The binder covers a mixed surface on a Knr4/Smi1-like domain-containing protein from Pseudomonadota: a helix with exposed hydrophobic side chains, glycine-rich loops beside it, and scattered acidic groups. The binder is a 65-residue miniprotein with two helices.

Target sequence: MEASAEALEALRMAAPRHLPADYYQLLAFSDGGECPCSAPPFNFCLDSADTASDAEQIAVLDRIAPSLFVFGSDGGEQLFAFDLRGSEPWPIVTFDGVDPDASIEIVASNFTEFLKWVD

Starting binder: LSELTREEFMAYVELLVRRVMLPFNQRMRRLEGRDPEGVRRSRRALARFFRRIRRMIEAYLRANA

Structure prediction before any mutation:
């Protein structure tokens, strides 16, 4: 299912920084769910625009990992986020939701490279 | 995590559980009847996740005793 223009606009308004165009393009093509190339164990699950823009989720996650904008997971407790602390292009980080402070790792220098990695 | 109020901590726990359970349930619908080893692996991973959640809660309670 494709994300509606309204859902994408709500996400743009909810995001604290300008997010990459190819992220929005991916959501417009497929609004969330597991990536078609996911193999066991689960590799990448894209959050829907509605999930990513949920105000309660944003507030809760900002308390845990300030300035990281979560856009997906591995289907488990491993989360993927834009690291918005520096400047564009935003790096992609992963962290373990059960142990967030000790587990943050950079996995790609930008969203385009991240998509190649999960593909 | 020890810095969170009880309300913030419980909201975070609920968020994590919800984020894991939705894809897990979708995956089970795809795999059941088709990939029994995938089902067993996924159930073991879920059990490990809940053990980790329990330990996180225990650590929070100890730190805020």
């Amino acid at each position: 299912m494709e994300a509606s223009a309204e859902a994408l606009e709500a996400l743009r308004m909810a995001a604290p920084r300008h997010l990459p165009a190819d992220y929005y393009q991916l959501l417009a093509f497929s609004d969330g769910g597991e990536c078609p190339c996911s193999a066991p164990p689960f590799n990448f699950c894209l959050d829907s625009a509605d999930t990513a823009s949920d105000a309660e989720q944003i507030a809760v996650l900002d308390r845990i990992a300030p300035s990281l904008f979560v856009f997906g997971s591995d289907g488990g407790e491993q989360l993927f986020a834009f690291d918005l602390r520096g400047s564009e292009p935003w790096p992609i980080v992963t962290f373990d939701g059960v142990d967030p402070d000790a587990s943050i790792e950079i996995v790609a220098s930008n969203f385009t490279e991240f998509l190649k990695w999960v593909d | 995590l020890s810095e969170l109020t009880r309300e913030e901590f419980m909201a975070y726990v609920e968020l994590l559980v919800r984020r894991v359970m939705l894809p897990f349930n979708q995956r089970m619908r795809r795999l059941e009847g088709r990939d029994p080893e995938g089902v067993r692996r996924s159930r073991r991973a879920l059990a490990r996740f809940f053990r980790r959640i329990r330990r996180m809660i225990e650590a929070y309670l100890r730190a805020n005793a």

All structures and outcomes here come from computation, and no affinity has been measured. Each mutant is made from the current lead, the best binder so far, and compared with it.

## Mutant 1

Q: What do E8Y in helix 1 and R52T and I53V in helix 2 do to the starting binder?

A: They are predicted to diminish binding sharply, leaving no reliable placement on the target. In the starting binder, E8 forms a salt bridge with target R63, R52 pairs with target E77 and D96 and rests against V98, and I53 only grazes V98. Removing both charges plausibly costs those pairings, though no mutation is tested alone.

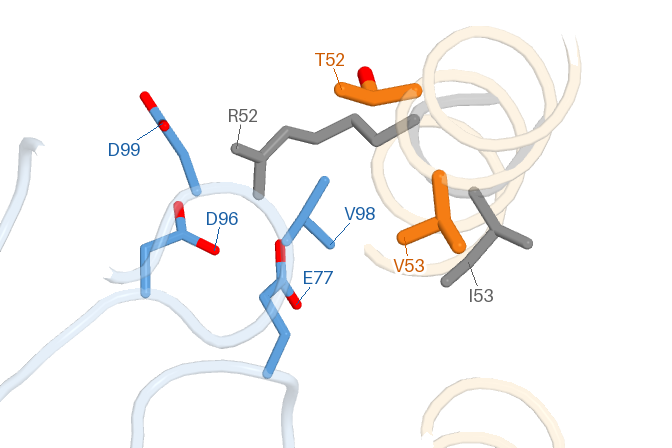
R52T and I53V, laid onto the earlier pose near target E77, D96 and V98, with old side chains gray, new ones orange and target residues blue. The close-ups each come from a single predicted structure, whose polar contacts are dashed; a bond that most other predictions lack is treated as absent in the text.

## Mutant 2

Q: How does the binder fare with L1Y, L15A and R19K?

A: The combination is computed to be unfavorable, and its pose is uncertain. Beforehand, L1 lies against target I64 and P100, L15 covers target Q57, V60 and L61, and R19 bonds to target D47 and Q57. Alanine offers less hydrophobic surface, and lysine keeps the charge without arginine's broad hydrogen-bonding group. Either could contribute.

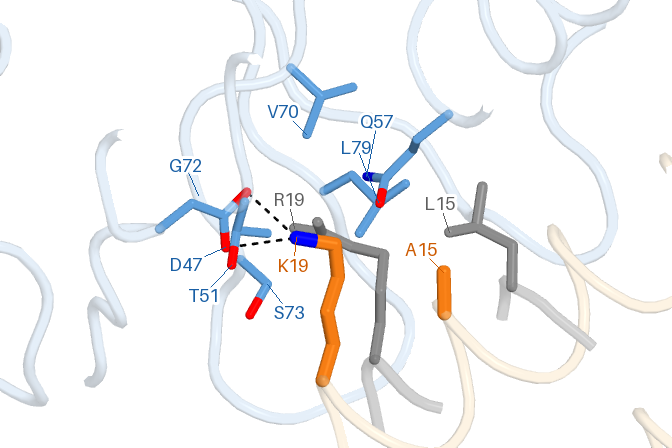
R19K and L15A near target D47, Q57 and L79.

## Mutant 3

Q: What follows from A45R in helix 2?

A: It is predicted to boost binding and becomes the current lead. Alanine makes no lasting contact, whereas arginine reaches target D74 with a salt bridge and a hydrogen bond to its backbone. A long, positive side chain suits this acidic loop, although that need not be the cause of the gain.

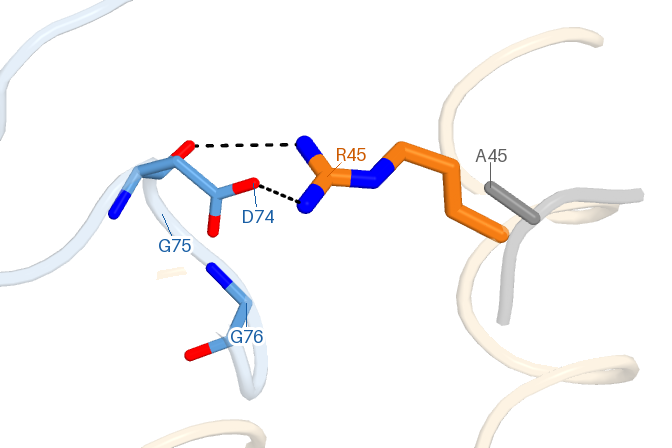
A45R beside target D74, G75 and G76.

## Mutant 4

Q: What does Q26E in helix 1 do?

A: Predicted binding is essentially unchanged, and the lead keeps Q26. Neither side chain holds a contact with the target, so the new charge apparently has little to act on.

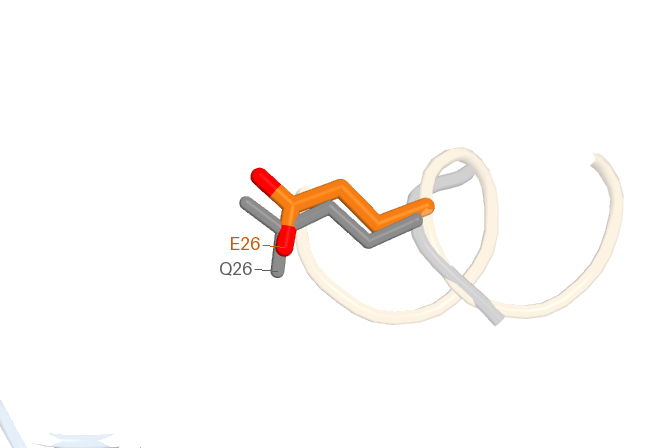
Q26E, with no target residue close enough to draw.

## Mutant 5

Q: What happens with L4K, E8W and L16T?

A: Predicted binding diminishes greatly, and the binder cannot be placed with confidence. In the lead, L4 lies along target R63 and I64, E8 pairs with R63, and L16 rests on target G97. Swapping an acid for tryptophan and adding a lysine may suit R63 poorly, while threonine may fall short of G97.

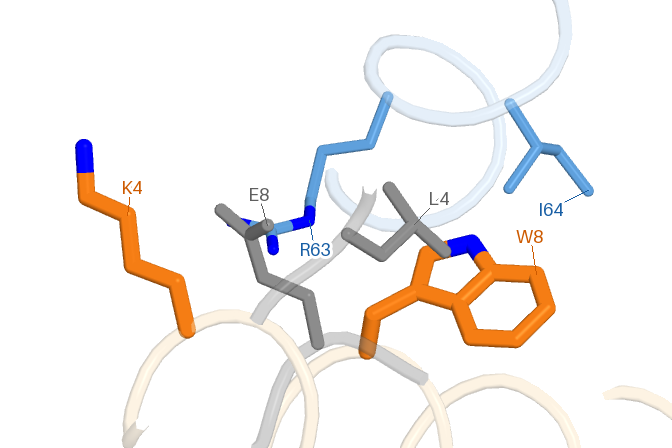
E8W and L4K near target R63 and I64.

## Mutant 6

Q: How does L16M in helix 1 compare with the current lead?

A: It is computed to be unfavorable. Methionine keeps leucine's contact with target G97 and adds E77 and L79, and binder R19 also touches more of the target. However, binder L15 loses target V60, and binder V20 loses target E77. The longer side chain may gain its contacts at the expense of its neighbors' fit.

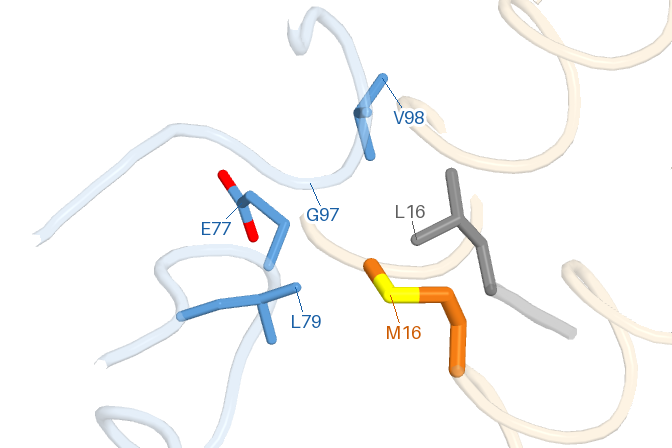
L16M among target E77, L79, G97 and V98.

## Mutant 7

Q: What is the effect of reversing a charge with R45E?

A: The computed effect is neutral, and R45 stays. Glutamate gives up both bonds to target D74, and binder V20 slips off target E77. The D74 salt bridge therefore looks dispensable, and contacts alone do not explain why arginine improves on alanine.

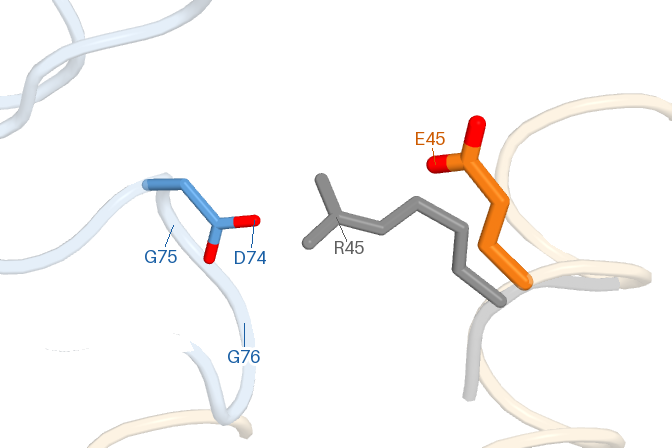
R45E beside target D74, G75 and G76.

## Mutant 8

Q: What comes of L4W, A11I and L15N?

A: The set is computed to be highly unfavorable. W4 keeps target I64 but loses R63, and I11 presses against target E56 and V60, where alanine only brushes V60. The polar N15 retains target Q57 but leaves V60 and L61. Binder Y12 also loses V60, and binder E7 comes near the like-charged target E56. Poorer cover of the hydrophobic patch is a likely factor.

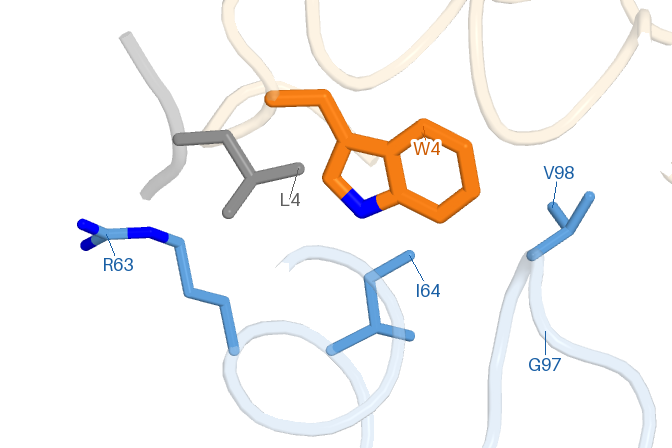
L4W near target R63 and I64.

## Mutant 9

Q: What does P23A in helix 1 change?

A: Binding is predicted to get a boost, and this mutant takes over as the current lead. Proline only skims target G75, whereas alanine settles against it, and binder Y12 gains contact with target G97. Alanine restores a backbone hydrogen-bond donor to the helix, and its small size probably lets it approach the glycine loop closely.

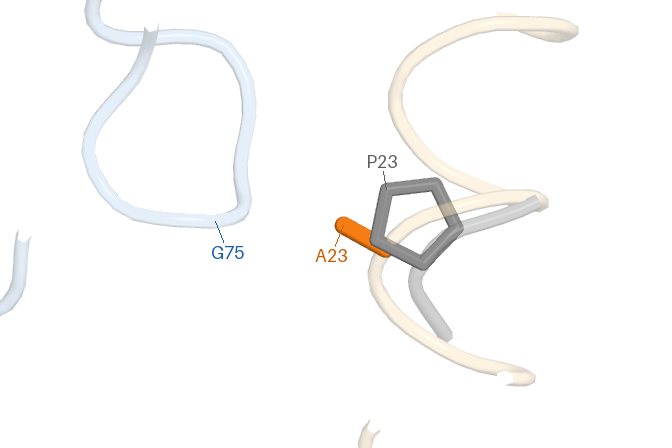
P23A beside target G75.

## Mutant 10

Q: What does Q26E do now that the lead carries A23?

A: Again it leaves predicted binding about level and is not kept. Glutamine has no lasting contact, and glutamate merely brushes target G33, apparently too lightly to matter.

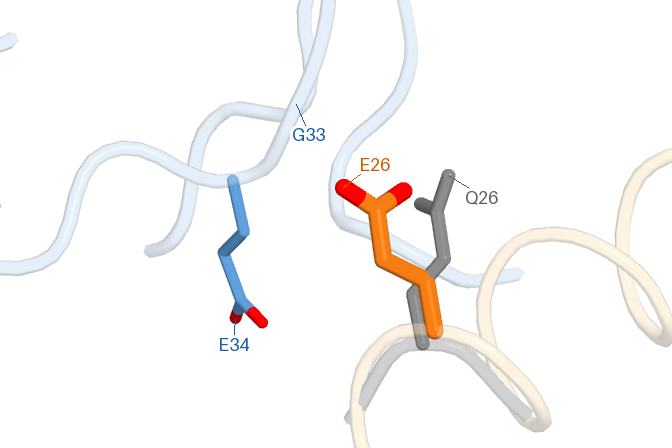
Q26E near target G33 and E34.

## Mutant 11

Q: How do E3Q, L16Q and R30Y perform together?

A: They are predicted to diminish binding. Q3 gains a backbone hydrogen bond with target R63, but Q16 leaves target G97 and only grazes Q57 and L79. Y30 still touches target E34 but cannot form arginine's salt bridge. Binder L15 also loses target V60 and L61. These losses seem to outweigh the gains.

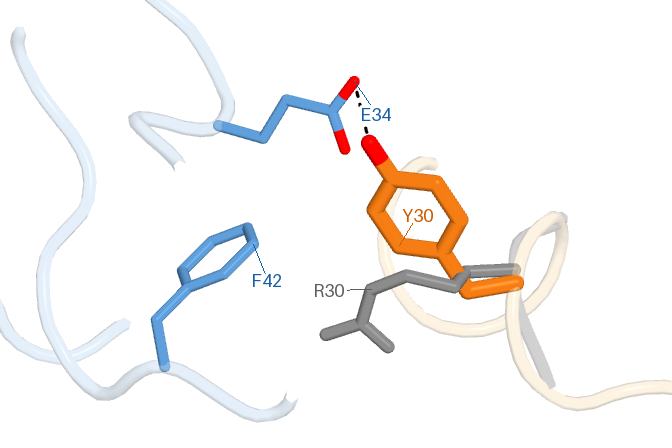
R30Y near target E34 and F42, with the old binder laid onto the new pose.

## Mutant 12

Q: What results from E8K, A11G and L15F, all in helix 1?

A: The computed result is unfavorable. F15 meets target Q57, V60 and L61 just as leucine does, and G11 gives up a faint touch on V60. K8 still lies against target R63 but replaces the salt bridge with a like charge. That reversal, or glycine loosening the helix, could be responsible.

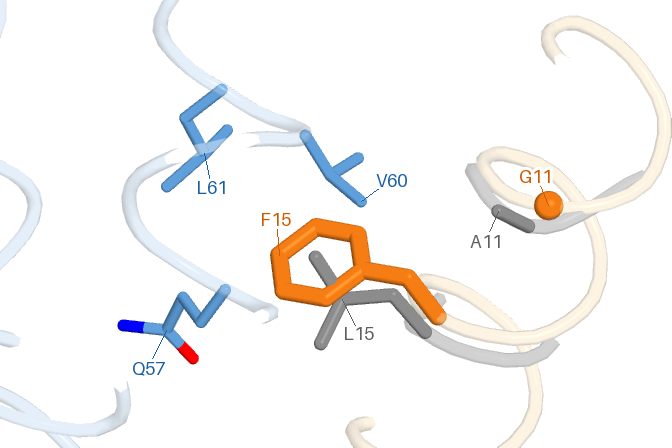
L15F and A11G beside target Q57, V60 and L61.

## Mutant 13

Q: Where do L4M, L15Q and L16F leave the binder?

A: Predicted binding diminishes steeply. M4 preserves the contacts with target R63 and I64, and F16 spreads from target G97 onto E77 and V98. Q15 keeps target Q57 but abandons V60 and L61, and binder Y12 loses G97. As in mutant 8, a polar residue at position 15 may leave the hydrophobic patch poorly covered, though the bulkier F16 could share the blame.

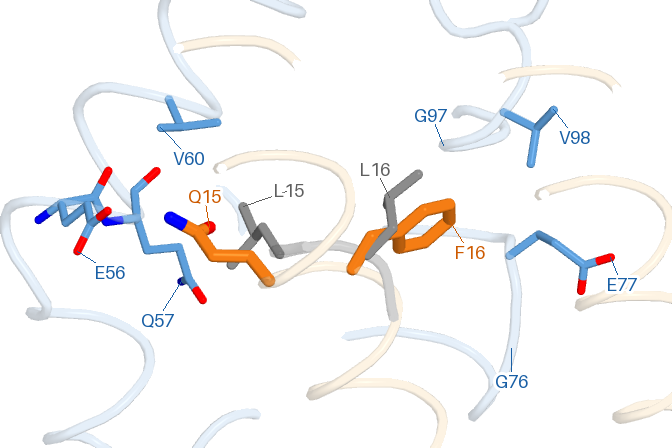
L16F and L15Q near target Q57, V60, E77, G97 and V98.

## Mutant 14

Q: What does R54E in helix 2 bring?

A: It is computed to be neutral, so the lead stands. Neither residue engages the target. Binder R27 gains a hydrogen bond to the backbone of target G75, with no evident benefit.

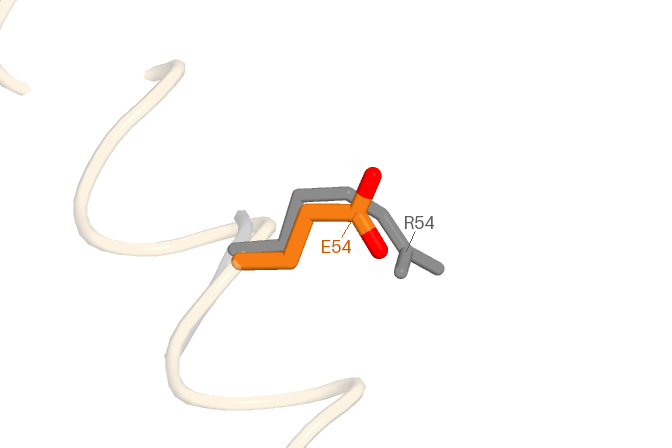
R54E, with no target residue within drawing range.

## Mutant 15

Q: What happens when L4G, L22R and R54E are combined?

A: The trio is predicted to boost binding, and all of it passes into the current lead. G4 gives up target I64 and only skims R63, R22 lightly touches target T51 where leucine has no lasting contact, and E54 stays clear. Binder R27 again bonds to target G75. Since R54E and that bond appear in the neutral mutant 14, L4G or L22R may matter more, but the contacts offer no clear explanation.

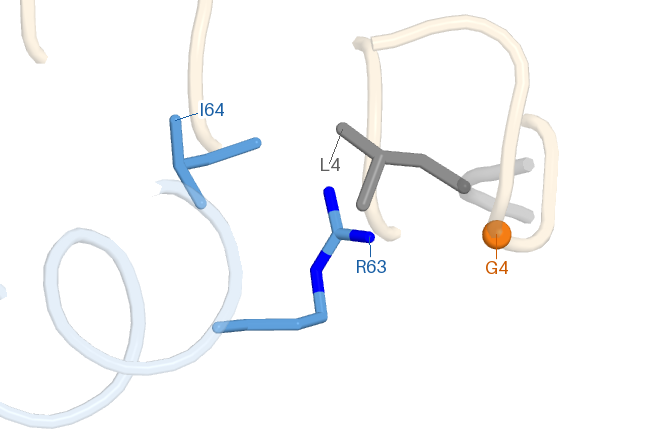
L4G beside target R63 and I64.

## Mutant 16

Q: What do L1K, L15K and R19L do?

A: They are computed to be strongly unfavorable, and no dependable pose emerges. In the lead, L1 meets target I64 and P100, L15 covers target V60 and L61, and R19 bonds to target D47 and Q57. The mutant probably mismatches these sites, offering charges to hydrophobic surfaces and a leucine to polar partners.

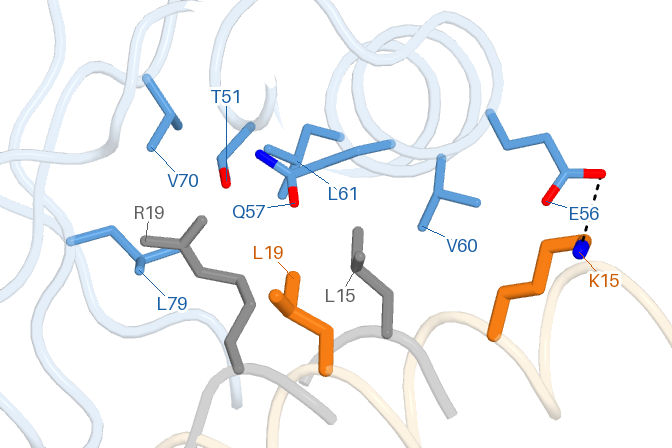
L15K and R19L near target Q57, V60, L61 and L79.

## What the target asks of a binder

The best design overall is mutant 15, which carries L4G, L22R, P23A, A45R and R54E. Its modelled interface is confident, and its predicted binding is far better than the starting binder's.

Final binder: LSEGTREEFMAYVELLVRRVMRAFNQRMRRLEGRDPEGVRRSRRRLARFFRRIERMIEAYLRANA

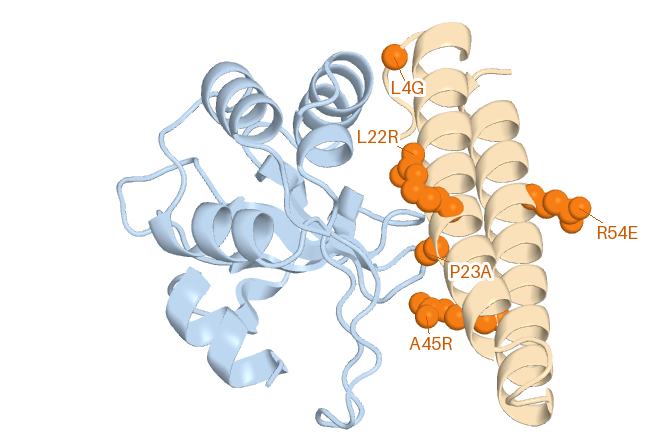
The final complex, with the target pale blue, the binder pale orange and side chains that differ from the start as orange spheres.

The predictions favor hydrophobic cover for target V60, L61 and I64, supplied by binder L1, Y12 and L15, with Y12 also hydrogen-bonding to the backbone of target G97. Against the glycine loops they favor leucine over methionine at binder position 16, and alanine over proline at 23. Binder V20, F49 and M56, never varied, extend the interface over target G76, E77 and V98.

Around this core, the favored designs match charges: binder E8 with target R63, R19 with D47, R27 and R30 with E34, and R52 with E77 and D96. Binder positions 26, 45 and 54 tolerate glutamate, and position 4 can do without a large side chain.

The predictions argue against polar or very small residues at binder position 15, against replacing L16, and against removing the charges at 8, 19, 30 and 52. Apart from L16M, these warnings rest on combined mutations, so the share of each position remains uncertain.